# A nanobody against an AbiEi antitoxin domain protein

A tyrosine at the start of a helix marks this site on the AbiEi antitoxin C-terminal domain-containing protein from Candidatus Dojkabacteria. Other aromatic side chains and several glutamates lie around it. All structures were computed, as was every judgment that a mutation strengthened, weakened or preserved binding; nothing was measured.

Target sequence: MKYIDIQNNLRNLGVFTLNDIRMLDPDFREPALNDWLNNGWIKRIRRFWYADSSFNPEGYDYFFIANKIYSPSYISLESALSHYGFIPETTLQITSVSTRKTNLFDTQFGVFSYQSIKNNLYFGYEVIENNDRPFTLATPEKAILDYLYLHSEITGIEDLKGLRFNREIINSVVGKEKFNTYLNQFDNLELNNRYNILQEYLNA

Starting nanobody: EVQLVESGGGLVQAGESLRLSCAASGSISGLFPAGWYRQPPGKQREGVAAIISEDTIWYAESVKGRFAISKANAKNTVYLQMNSLRPEDTAVYYCKVKQALFGYWGQGTQVTVSS

Backbone model:
Amino acid sequence: MKYIDIQNNLRNLGVFTLNDIRMLDPDFREPALNDWLNNGWIKRIRRFWYADSSFNPEGYDYFFIANKIYSPSYISLESALSHYGFIPETTLQITSVSTRKTNLFDTQFGVFSYQSIKNNLYFGYEVIENNDRPFTLATPEKAILDYLYLHSEITGIEDLKGLRFNREIINSVVGKEKFNTYLNQFDNLELNNRYNILQEYLNA
Amino acid sequence: EVQLVESGGGLVQAGESLRLSCAASGSISGLFPAGWYRQPPGKQREGVAAIISEDTIWYAESVKGRFAISKANAKNTVYLQMNSLRPEDTAVYYCKVKQALFGYWGQGTQVTVSS
């Protein structure tokens, strides 16, 4: 099967793997993938992940890419904090949480990073519709709690100053019912200690 | 690319109301955090109100109870209803929308409240 025969199907996926190609062409031989790369018909995002050469991500496509190339995962941490306006816009690095090992991919579409979290803490995210390219994003509450949980260097209010939190916006979320429910689900003393530090910082 | 156009500003008397609109066009989809900011004469830009998520709206203390932010998803439009206006509300008002990593700003609309 020639690339032109399946190009539209692969374009509709946005990003795809060898397995996705084989769902369309069960007899597909991997050496042909190298030919498609060399001809400039597809481009590599990372090992095992490709896109049609016309793929030009914008807006939420970056969150979609992050979820696809290292799954399971959801957008959290600095990317989610910035998305909700709790902190200023960050550099083009998309930060996620995963139950897989901590990892990072430096790609032509930016840097994608993943912090490992225990299976029982993999909650507090939502699937966001984005046409045919949905993505998974932490709620405002969970983005804050994931950050505090995963940043053990936070031992005093000075450790939070560099993030330049918008105190008024973040105070609209912390301490509310949903936030406290998620905080309790972590059941973690060190997280509670970091939350106390955050509260001291926000009220100073 | 997202483009934002504000409208609804103008000159009003203290105690009156205005409704600002921010129409978004281009590649906008799904949930979009959106907010209103203002720059009073000779001062830095400050936040006024924001839709942070479907469950969470924030207001600055100086406008709480007087202003209401809302959105009409079918029209890709964000509104700011401004009631009981005061001279200190005089500013250029800016709409901001977030799409993932990128923030987009409108050009601003002047609101002038005379005593």
């Amino acid at each position: 099967m020639k690339y032109i025969d399946i190009q539209n199907n692969l374009r509709n996926l946005g990003v795809f793997t060898l397995n996705d190609i084989r769902m369309l062409d069960p007899d597909f031989r991997e050496p042909a993938l190298n030919d498609w790369l060399n001809n400039g018909w597809i481009k590599r995002i990372r090992r095992f992940w490709y896109a049609d050469s016309s793929f030009n991500p914008e807006g939420y496509d970056y969150f979609f890419i992050a979820n696809k190339i290292y799954s399971p995962s959801y957008i959290s941490l600095e990317s989610a904090l910035s998305h909700y306006g709790f902190i200023p816009e960050t550099t083009l690095q998309i930060t996620s949480v995963s139950t897989r090992k901590t990892n990072l991919f430096d790609t032509q579409f930016g840097v994608f990073s993943y912090q490992s979290i225990k299976n029982n803490l993999y909650f507090g995210y939502e699937v966001i519709e984005n046409n045919d390219r949905p993505f998974t994003l932490a709620t405002p509450e969970k983005a804050i709690l994931d950050y505090l949980y995963l940043h053990s260097e936070i031992t005093g209010i000075e450790d939070l100053k560099g993030l330049r939190f918008n105190r008024e916006i973040i105070n609209s979320v912390v301490g509310k019912e949903k936030f406290n429910t998620y905080l309790n689900q972590f059941d973690n003393l060190e997280l509670n200690n970091r939350y106390n530090i955050l509260q001291e910082y926000l009220n100073a | 690319e997202v483009q934002l156009v504000e409208s609804g500003g103008g000159l009003v008397q203290a105690g009156e109301s205005l409704r600002l609109s921010c129409a978004a066009s281009g590649s906008i989809s799904g949930l979009f955090p959106a907010g209103w900011y203002r720059q009073p004469p000779g001062k830095q830009r400050e936040g006024v109100a924001a839709i942070i998520s479907e469950d969470t709206i924030w207001y600055a203390e100086s406008v709480k109870g007087r202003f209401a932010i809302s959105k009409a998803n079918a029209k890709n439009t964000v509104y700011l209803q401004m009631n009981s206006l005061r001279p200190e509300d005089t500013a250029v008002y800016y709409c901001k929308v977030k799409q993932a990593l990128f923030g987009y700003w409108g050009q601003g609309t002047q609101v002038t409240v005379s005593s």

Numbering runs sequentially along each chain and follows no antibody scheme. At the outset, the binder's CDR3 lay against target Tyr60, Tyr62 and Phe63, while CDR2 covered target Tyr84, Phe86 and Ile169. Each mutant was built on, and compared with, the best design so far, called the working design.

## I52T + G103T

The I52T + G103T mutant's predicted binding fell far below the starting design's. Binder Ile52 in CDR2 had rested on target Tyr84, Phe86 and Ile169, while Gly103 in CDR3 only grazed target Glu89. The mutant could not be placed reliably. A smaller, polar threonine may suit that hydrophobic patch poorly, but either mutation could have been responsible.

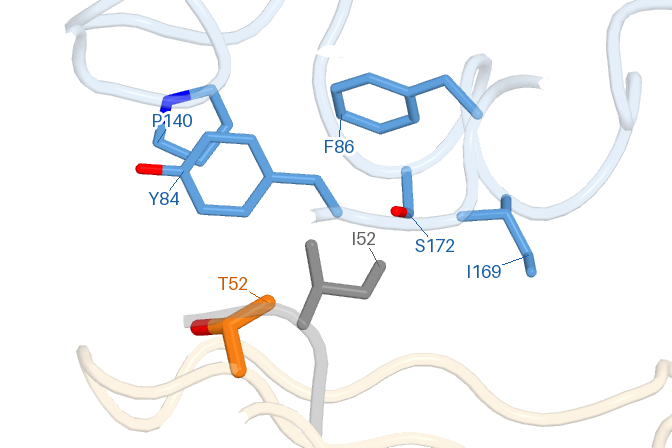
I52T, overlaid on the earlier design's pose, with the old side chain gray, the new one orange, and target residues including Tyr84, Phe86 and Ile169 blue. The close-ups each come from a single predicted structure, whose polar contacts are dashed; the text goes by what most predictions agree on, which may be fewer bonds.

## K98M

The binder with K98M was predicted to outbind the working design. In CDR3, Lys98 had touched target His83, hydrogen-bonded to the Ser82 backbone and formed a salt bridge with Glu89. Methionine simply packed against Glu89. The lysine's polar bonds may not have repaid the cost of stripping water from its charge, especially with binder Lys96 already paired to that glutamate. K98M was carried forward.

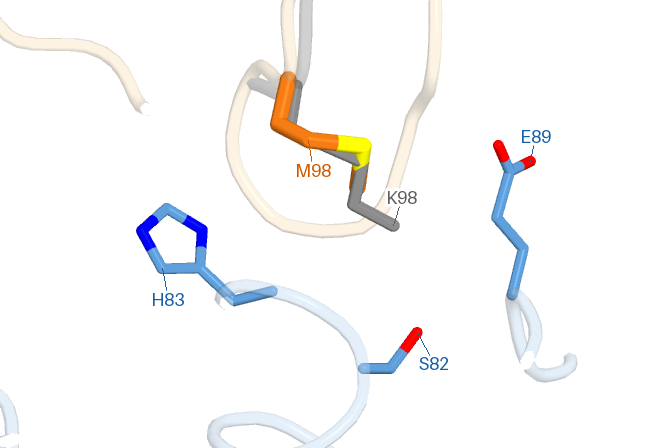
K98M beside target Ser82, His83 and Glu89.

## Q99I + L101R

For Q99I + L101R, the computed verdict was unfavorable. In CDR3, Ile99 kept glutamine's contact with target Tyr60. Leu101 had nestled against target Phe63, Ser79 and Ile94; arginine retained Ile94 but otherwise turned to Ser82 and Thr90. Binder Phe102 also left target Tyr62. A charge in a largely hydrophobic pocket was the likelier culprit, though neither mutation was tested alone.

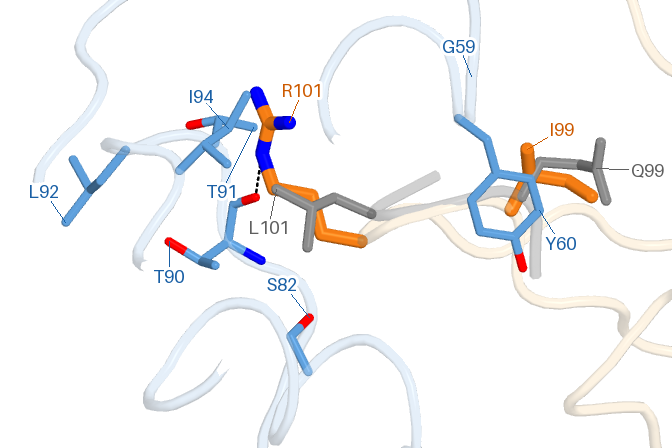
Q99I + L101R with target Tyr60, Ser82, Thr90 and Ile94.

## W58L + G103N

With W58L + G103N, the binder's modelled hold loosened sharply, and no dependable pose emerged. Trp58 in CDR2 had spread over target Glu168, Ile169 and Ser172 and hydrogen-bonded to the Glu168 backbone. Leucine offers neither that breadth nor a side-chain donor. Binder Gly103 had by now formed a backbone hydrogen bond to target Glu89, so its replacement may also have mattered.

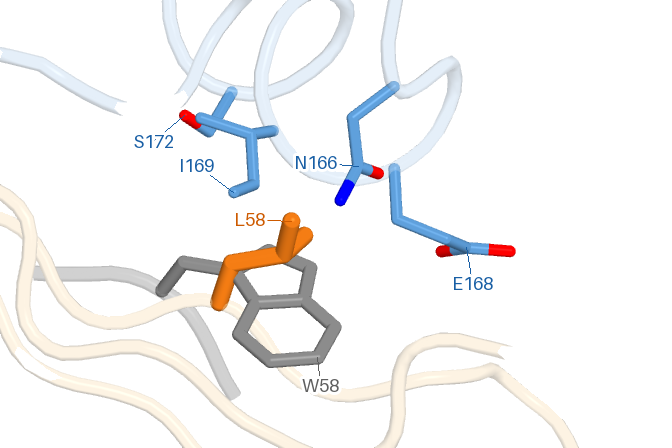
W58L against target Glu168, Ile169 and Ser172.

## G103E

The G103E mutant's engagement with the target was predicted to fade. Glycine's backbone bond to target Glu89 disappeared, the new glutamate found no lasting partner, and binder Lys96 lost its salt bridge to Glu89. Charge repulsion was plausible. So was a need for glycine's flexibility, since threonine and asparagine here had also appeared in weaker mutants.

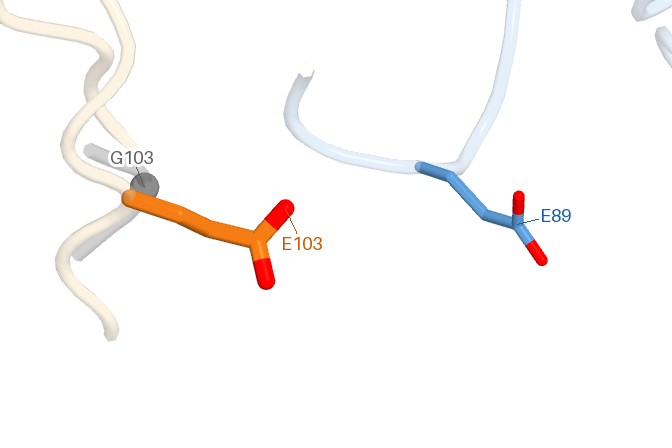
G103E near target Glu89.

## S29R + F102L

The predicted binding of S29R + F102L trailed the working design's. In CDR1, arginine traded Ser29's hydrogen bond to target Asn130 for packing on Tyr60 and Asn130 and a salt bridge with Asp61. In CDR3, Phe102 had lain against target Gly59 and Tyr62, whereas leucine merely brushed Glu89. Losing the ring may have outweighed the new charge pair.

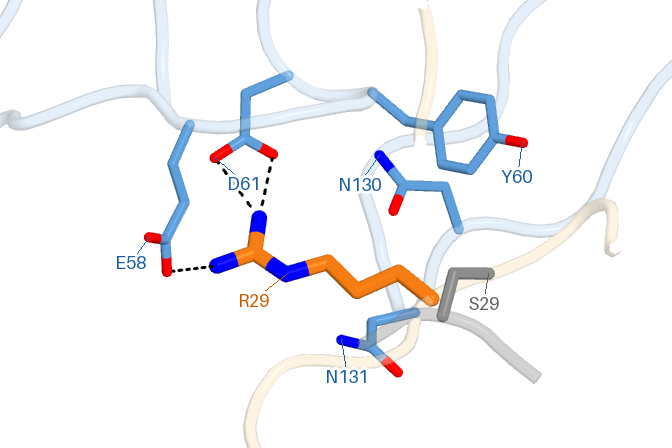
S29R among target Tyr60, Asp61 and Asn130.

## S27N

The binder with S27N roughly matched the working design in predicted binding. Serine and asparagine at this CDR1 position both hydrogen-bonded to target Glu58, so either small donor seemed adequate. Binder Asp55 moved away from the like-charged target Glu126 without evident benefit. Ser27 stayed.

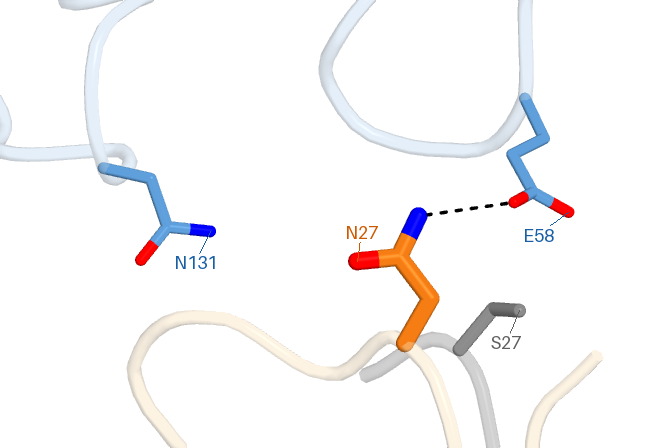
S27N beside target Glu58.

## S27D + P33A

For S27D + P33A, the computed verdict was neutral. Asp27 gave up serine's hydrogen bond and placed a negative charge beside target Glu58. Ala33, also in CDR1, kept proline's contact with target His83, and neighboring binder Phe32 gained Tyr60 and Phe135 on the target. A loss and a gain may have cancelled, or both may have been small. Neither mutation was kept.

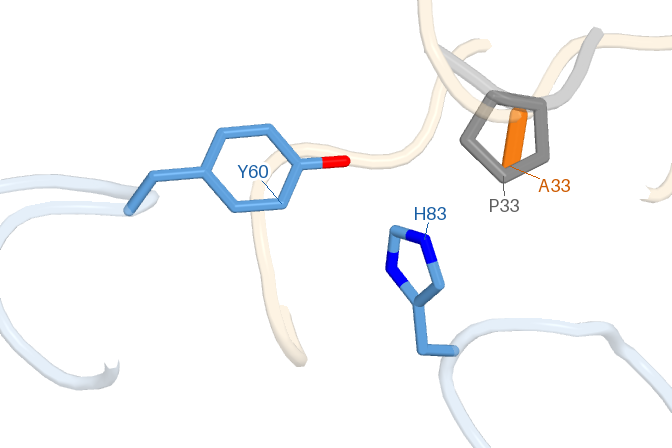
P33A with target Tyr60 and His83.

## A100L

With A100L, the predicted hold on the target weakened greatly. Ala100 in CDR3 had fitted against target Gly59, Tyr60 and Phe63, its backbone hydrogen-bonded to His83. Leucine lost Tyr60 and that bond and reached Tyr62, which binder Phe102 no longer touched. The salt bridge from binder Lys96 also broke. The larger side chain apparently pushed the loop out of position.

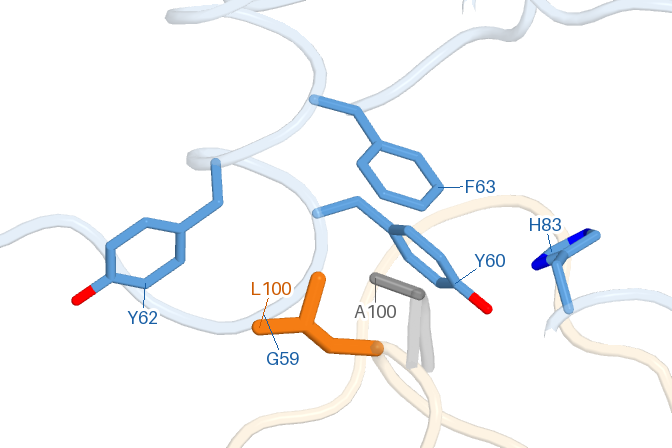
A100L among target Gly59, Tyr60, Tyr62, Phe63 and His83.

## F102M

The F102M mutant's modelled engagement dropped steeply. Like leucine before it, methionine abandoned target Gly59 and Tyr62 and only skimmed Glu89. Binder Ala100 and Leu101 found new contacts, but Ser27, Lys96 and Gln99 lost theirs. This single mutation suggested that the position needed a flat aromatic ring, with hydrophobicity alone being insufficient.

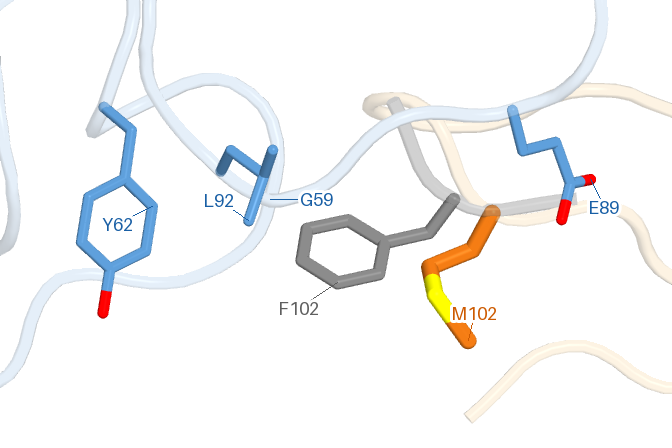
F102M with target Gly59, Tyr62 and Glu89.

## P33V

The P33V mutant's predicted binding surpassed the working design's. Valine touched target His83 as proline had, while binder Phe32 gained target Tyr60 and Phe135. Removing proline may have let CDR1 settle closer. The same Phe32 contacts had appeared in S27D + P33A without a net gain, so valine's fit may also have counted. P33V joined K98M in the working design.

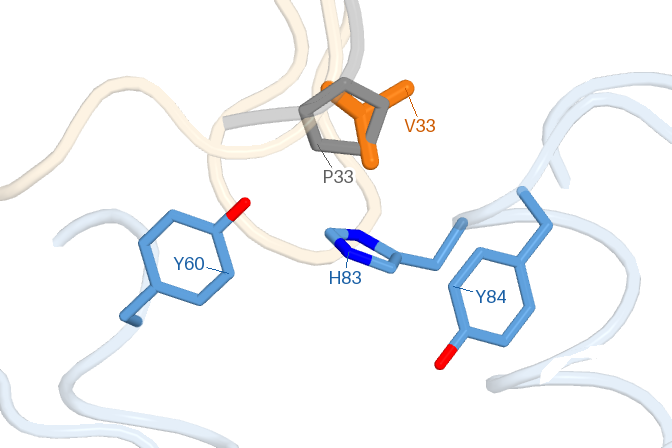
P33V beside target Tyr60, His83 and Tyr84.

## A100V

The binder with A100V was predicted to fall far short of the working design. Valine preserved alanine's packing on target Gly59, Tyr60 and Phe63, but its backbone bond switched from His83 to Tyr60. Despite new contacts elsewhere, binder Ser27 and Trp58 lost their hydrogen bonds and Lys96 its salt bridge. Even modest extra bulk here seemed to shift the whole binder.

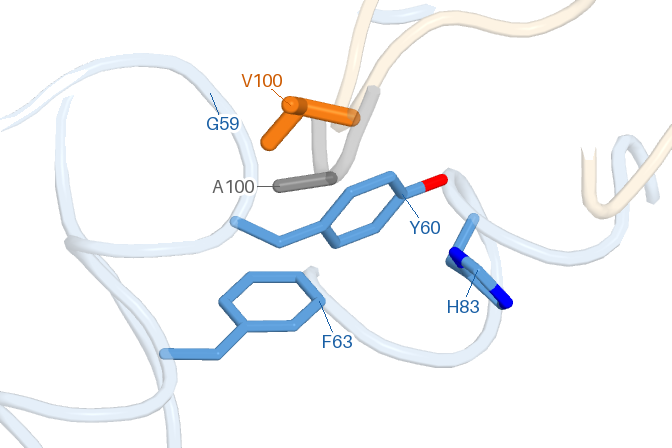
A100V against target Gly59, Tyr60, Phe63 and His83.

## Q99R + F102Y

For Q99R + F102Y, the computed verdict was strongly unfavorable. Binder Gln99 had packed against target Tyr60, and Phe102 against Gly59 and Tyr62, but the mutant yielded no trustworthy pose. The added charge or the added hydroxyl could have disturbed CDR3, and their effects could not be separated.

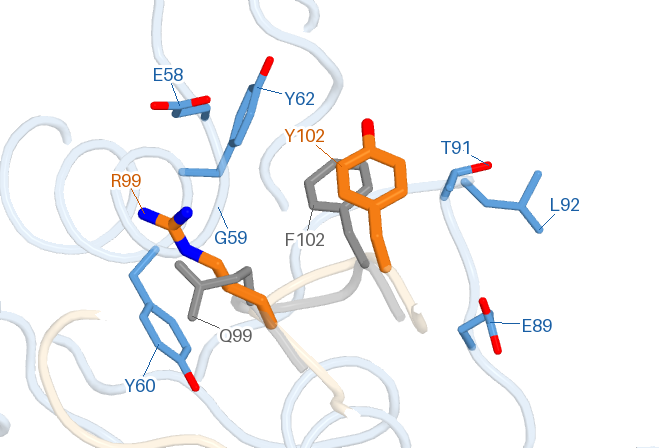
Q99R + F102Y near target Gly59, Tyr60 and Tyr62.

## S29I

With S29I, the binder's predicted grip slackened. Ser29 was by then only lightly touching target Tyr60, Asn130 and Asn131. Isoleucine packed on Asn130, and binder Phe32 lost target Phe135. The contacts explained little, although a bulky side chain may suit this polar edge poorly, consistent with the earlier arginine mutant.

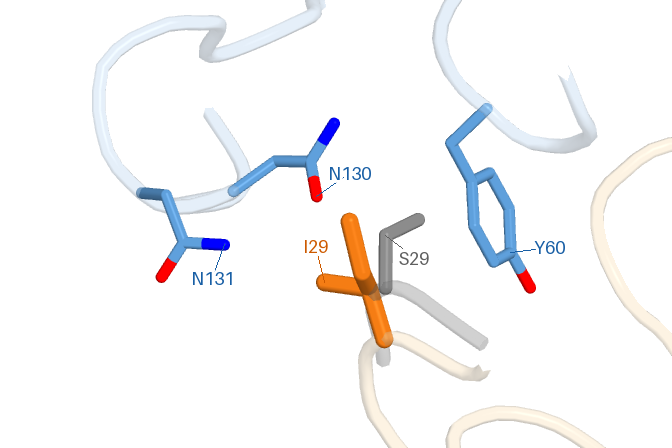
S29I near target Tyr60, Asn130 and Asn131.

## V33I

The V33I mutant's engagement was expected to decline severely. Isoleucine kept valine's contact with target His83 and added Tyr84, but binder Phe32 came away from target Tyr60, Ile128 and Phe135. One extra carbon apparently sufficed to dislodge the neighboring ring.

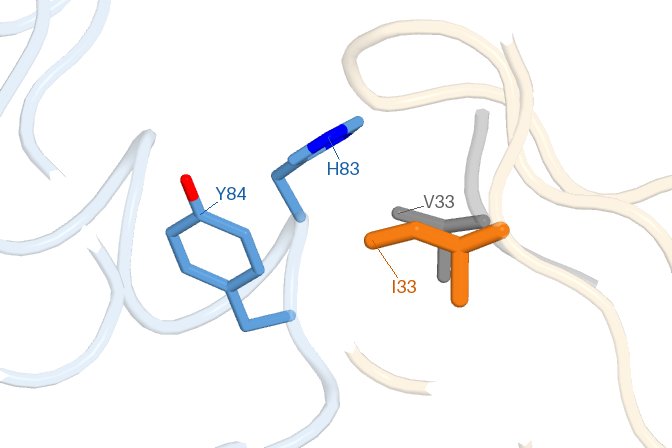
V33I against target His83 and Tyr84.

## G30R + D55Y

The predicted binding of G30R + D55Y lagged behind the working design's. Gly30 in CDR1 had made only glancing contacts, whereas arginine lay on target Tyr60 and Ile128 and bonded to the Glu129 backbone. In CDR2, Tyr55 exchanged aspartate's salt bridge with target Lys178 for hydrogen bonds and packing with Glu141 and Lys178. Binder Phe32 lost target Phe135. The richer contacts did not explain the decline; losing the charge pair or glycine's flexibility might have.

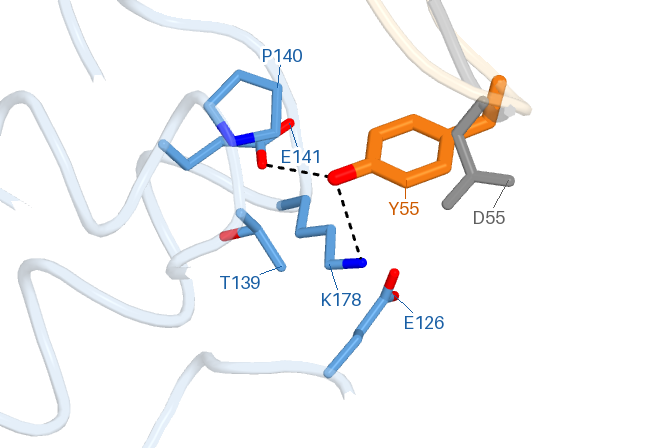
D55Y with target Glu126, Glu141 and Lys178.

## L31V + L101I

The binder with L31V + L101I was predicted to bind more tightly than the working design. Neither leucine nor valine at CDR1 position 31 touched the target consistently, and Ile101 met the same target Phe63, Ser79 and Ile94 as leucine had. Binder Val33 gained target Tyr84, while Phe32 lost Phe135, a contact that thus seemed dispensable. The beta-branched side chains may have steadied their loops, but the contacts left the cause open. Both mutations were carried forward.

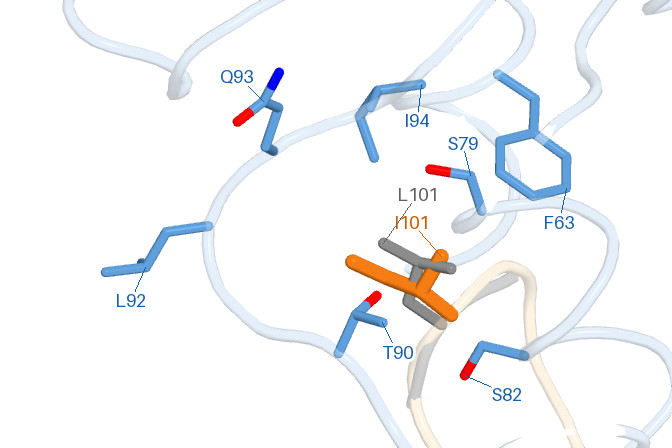
L101I among target Phe63, Ser79 and Ile94.

## D55E + A100P

For D55E + A100P, the computed verdict was heavily unfavorable. Binder Glu55 kept the salt bridge to target Lys178 and remained near Glu126, and Pro100 reproduced alanine's contacts. However, binder Ile101 lost target Ile94, and Phe102 lost Gly59 and Tyr62. Those losses next to the proline pointed to a distorted CDR3, although D55E could not be excluded.

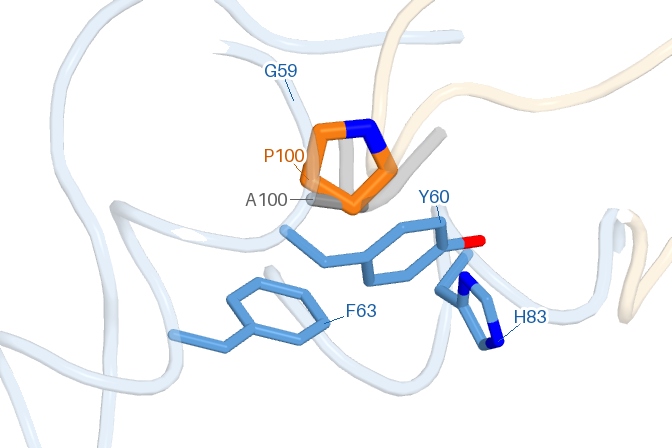
A100P against target Gly59, Tyr60, Phe63 and His83.

## The final design

The best design combined L31V, P33V, K98M and L101I. Its interface was modelled with confidence, and its predicted binding far exceeded the starting nanobody's.

Final sequence: EVQLVESGGGLVQAGESLRLSCAASGSISGVFVAGWYRQPPGKQREGVAAIISEDTIWYAESVKGRFAISKANAKNTVYLQMNSLRPEDTAVYYCKVMQAIFGYWGQGTQVTVSS

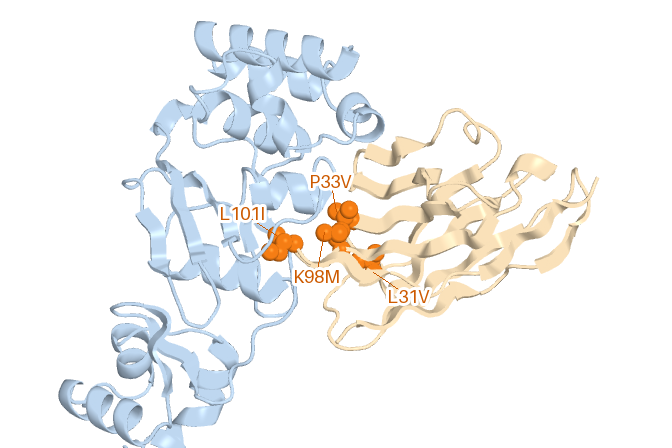
The final complex, with the target pale blue, the binder pale orange and the side chains that differ from the start as orange spheres.

## What this target wants

The predictions favored a closely fitted CDR3. That meant alanine at binder position 100 against target Gly59, Tyr60 and Phe63, an aliphatic side chain at 101 against Phe63 and Ile94, and phenylalanine at 102 against Tyr62. Near target Glu89, they favored Gly103, the Lys96 salt bridge and methionine over lysine at 98.

In CDR1, valine suited position 33 beside target His83, with binder Phe32 resting on target Tyr60 and Ile128. Serine fared best at 29, while 27 was more tolerant. In CDR2, Ile52 and Trp58 covered the patch around target Ile169, and Asp55 paired with target Lys178, though these three were only ever changed alongside other residues.

The predictions argued against extra bulk at binder positions 29, 33 and 100, loss of the ring at 102, an acid at 103 and, less certainly, a charge at 101. Added contacts alone were a poor guide, because several mutants that gained them lost established ones nearby.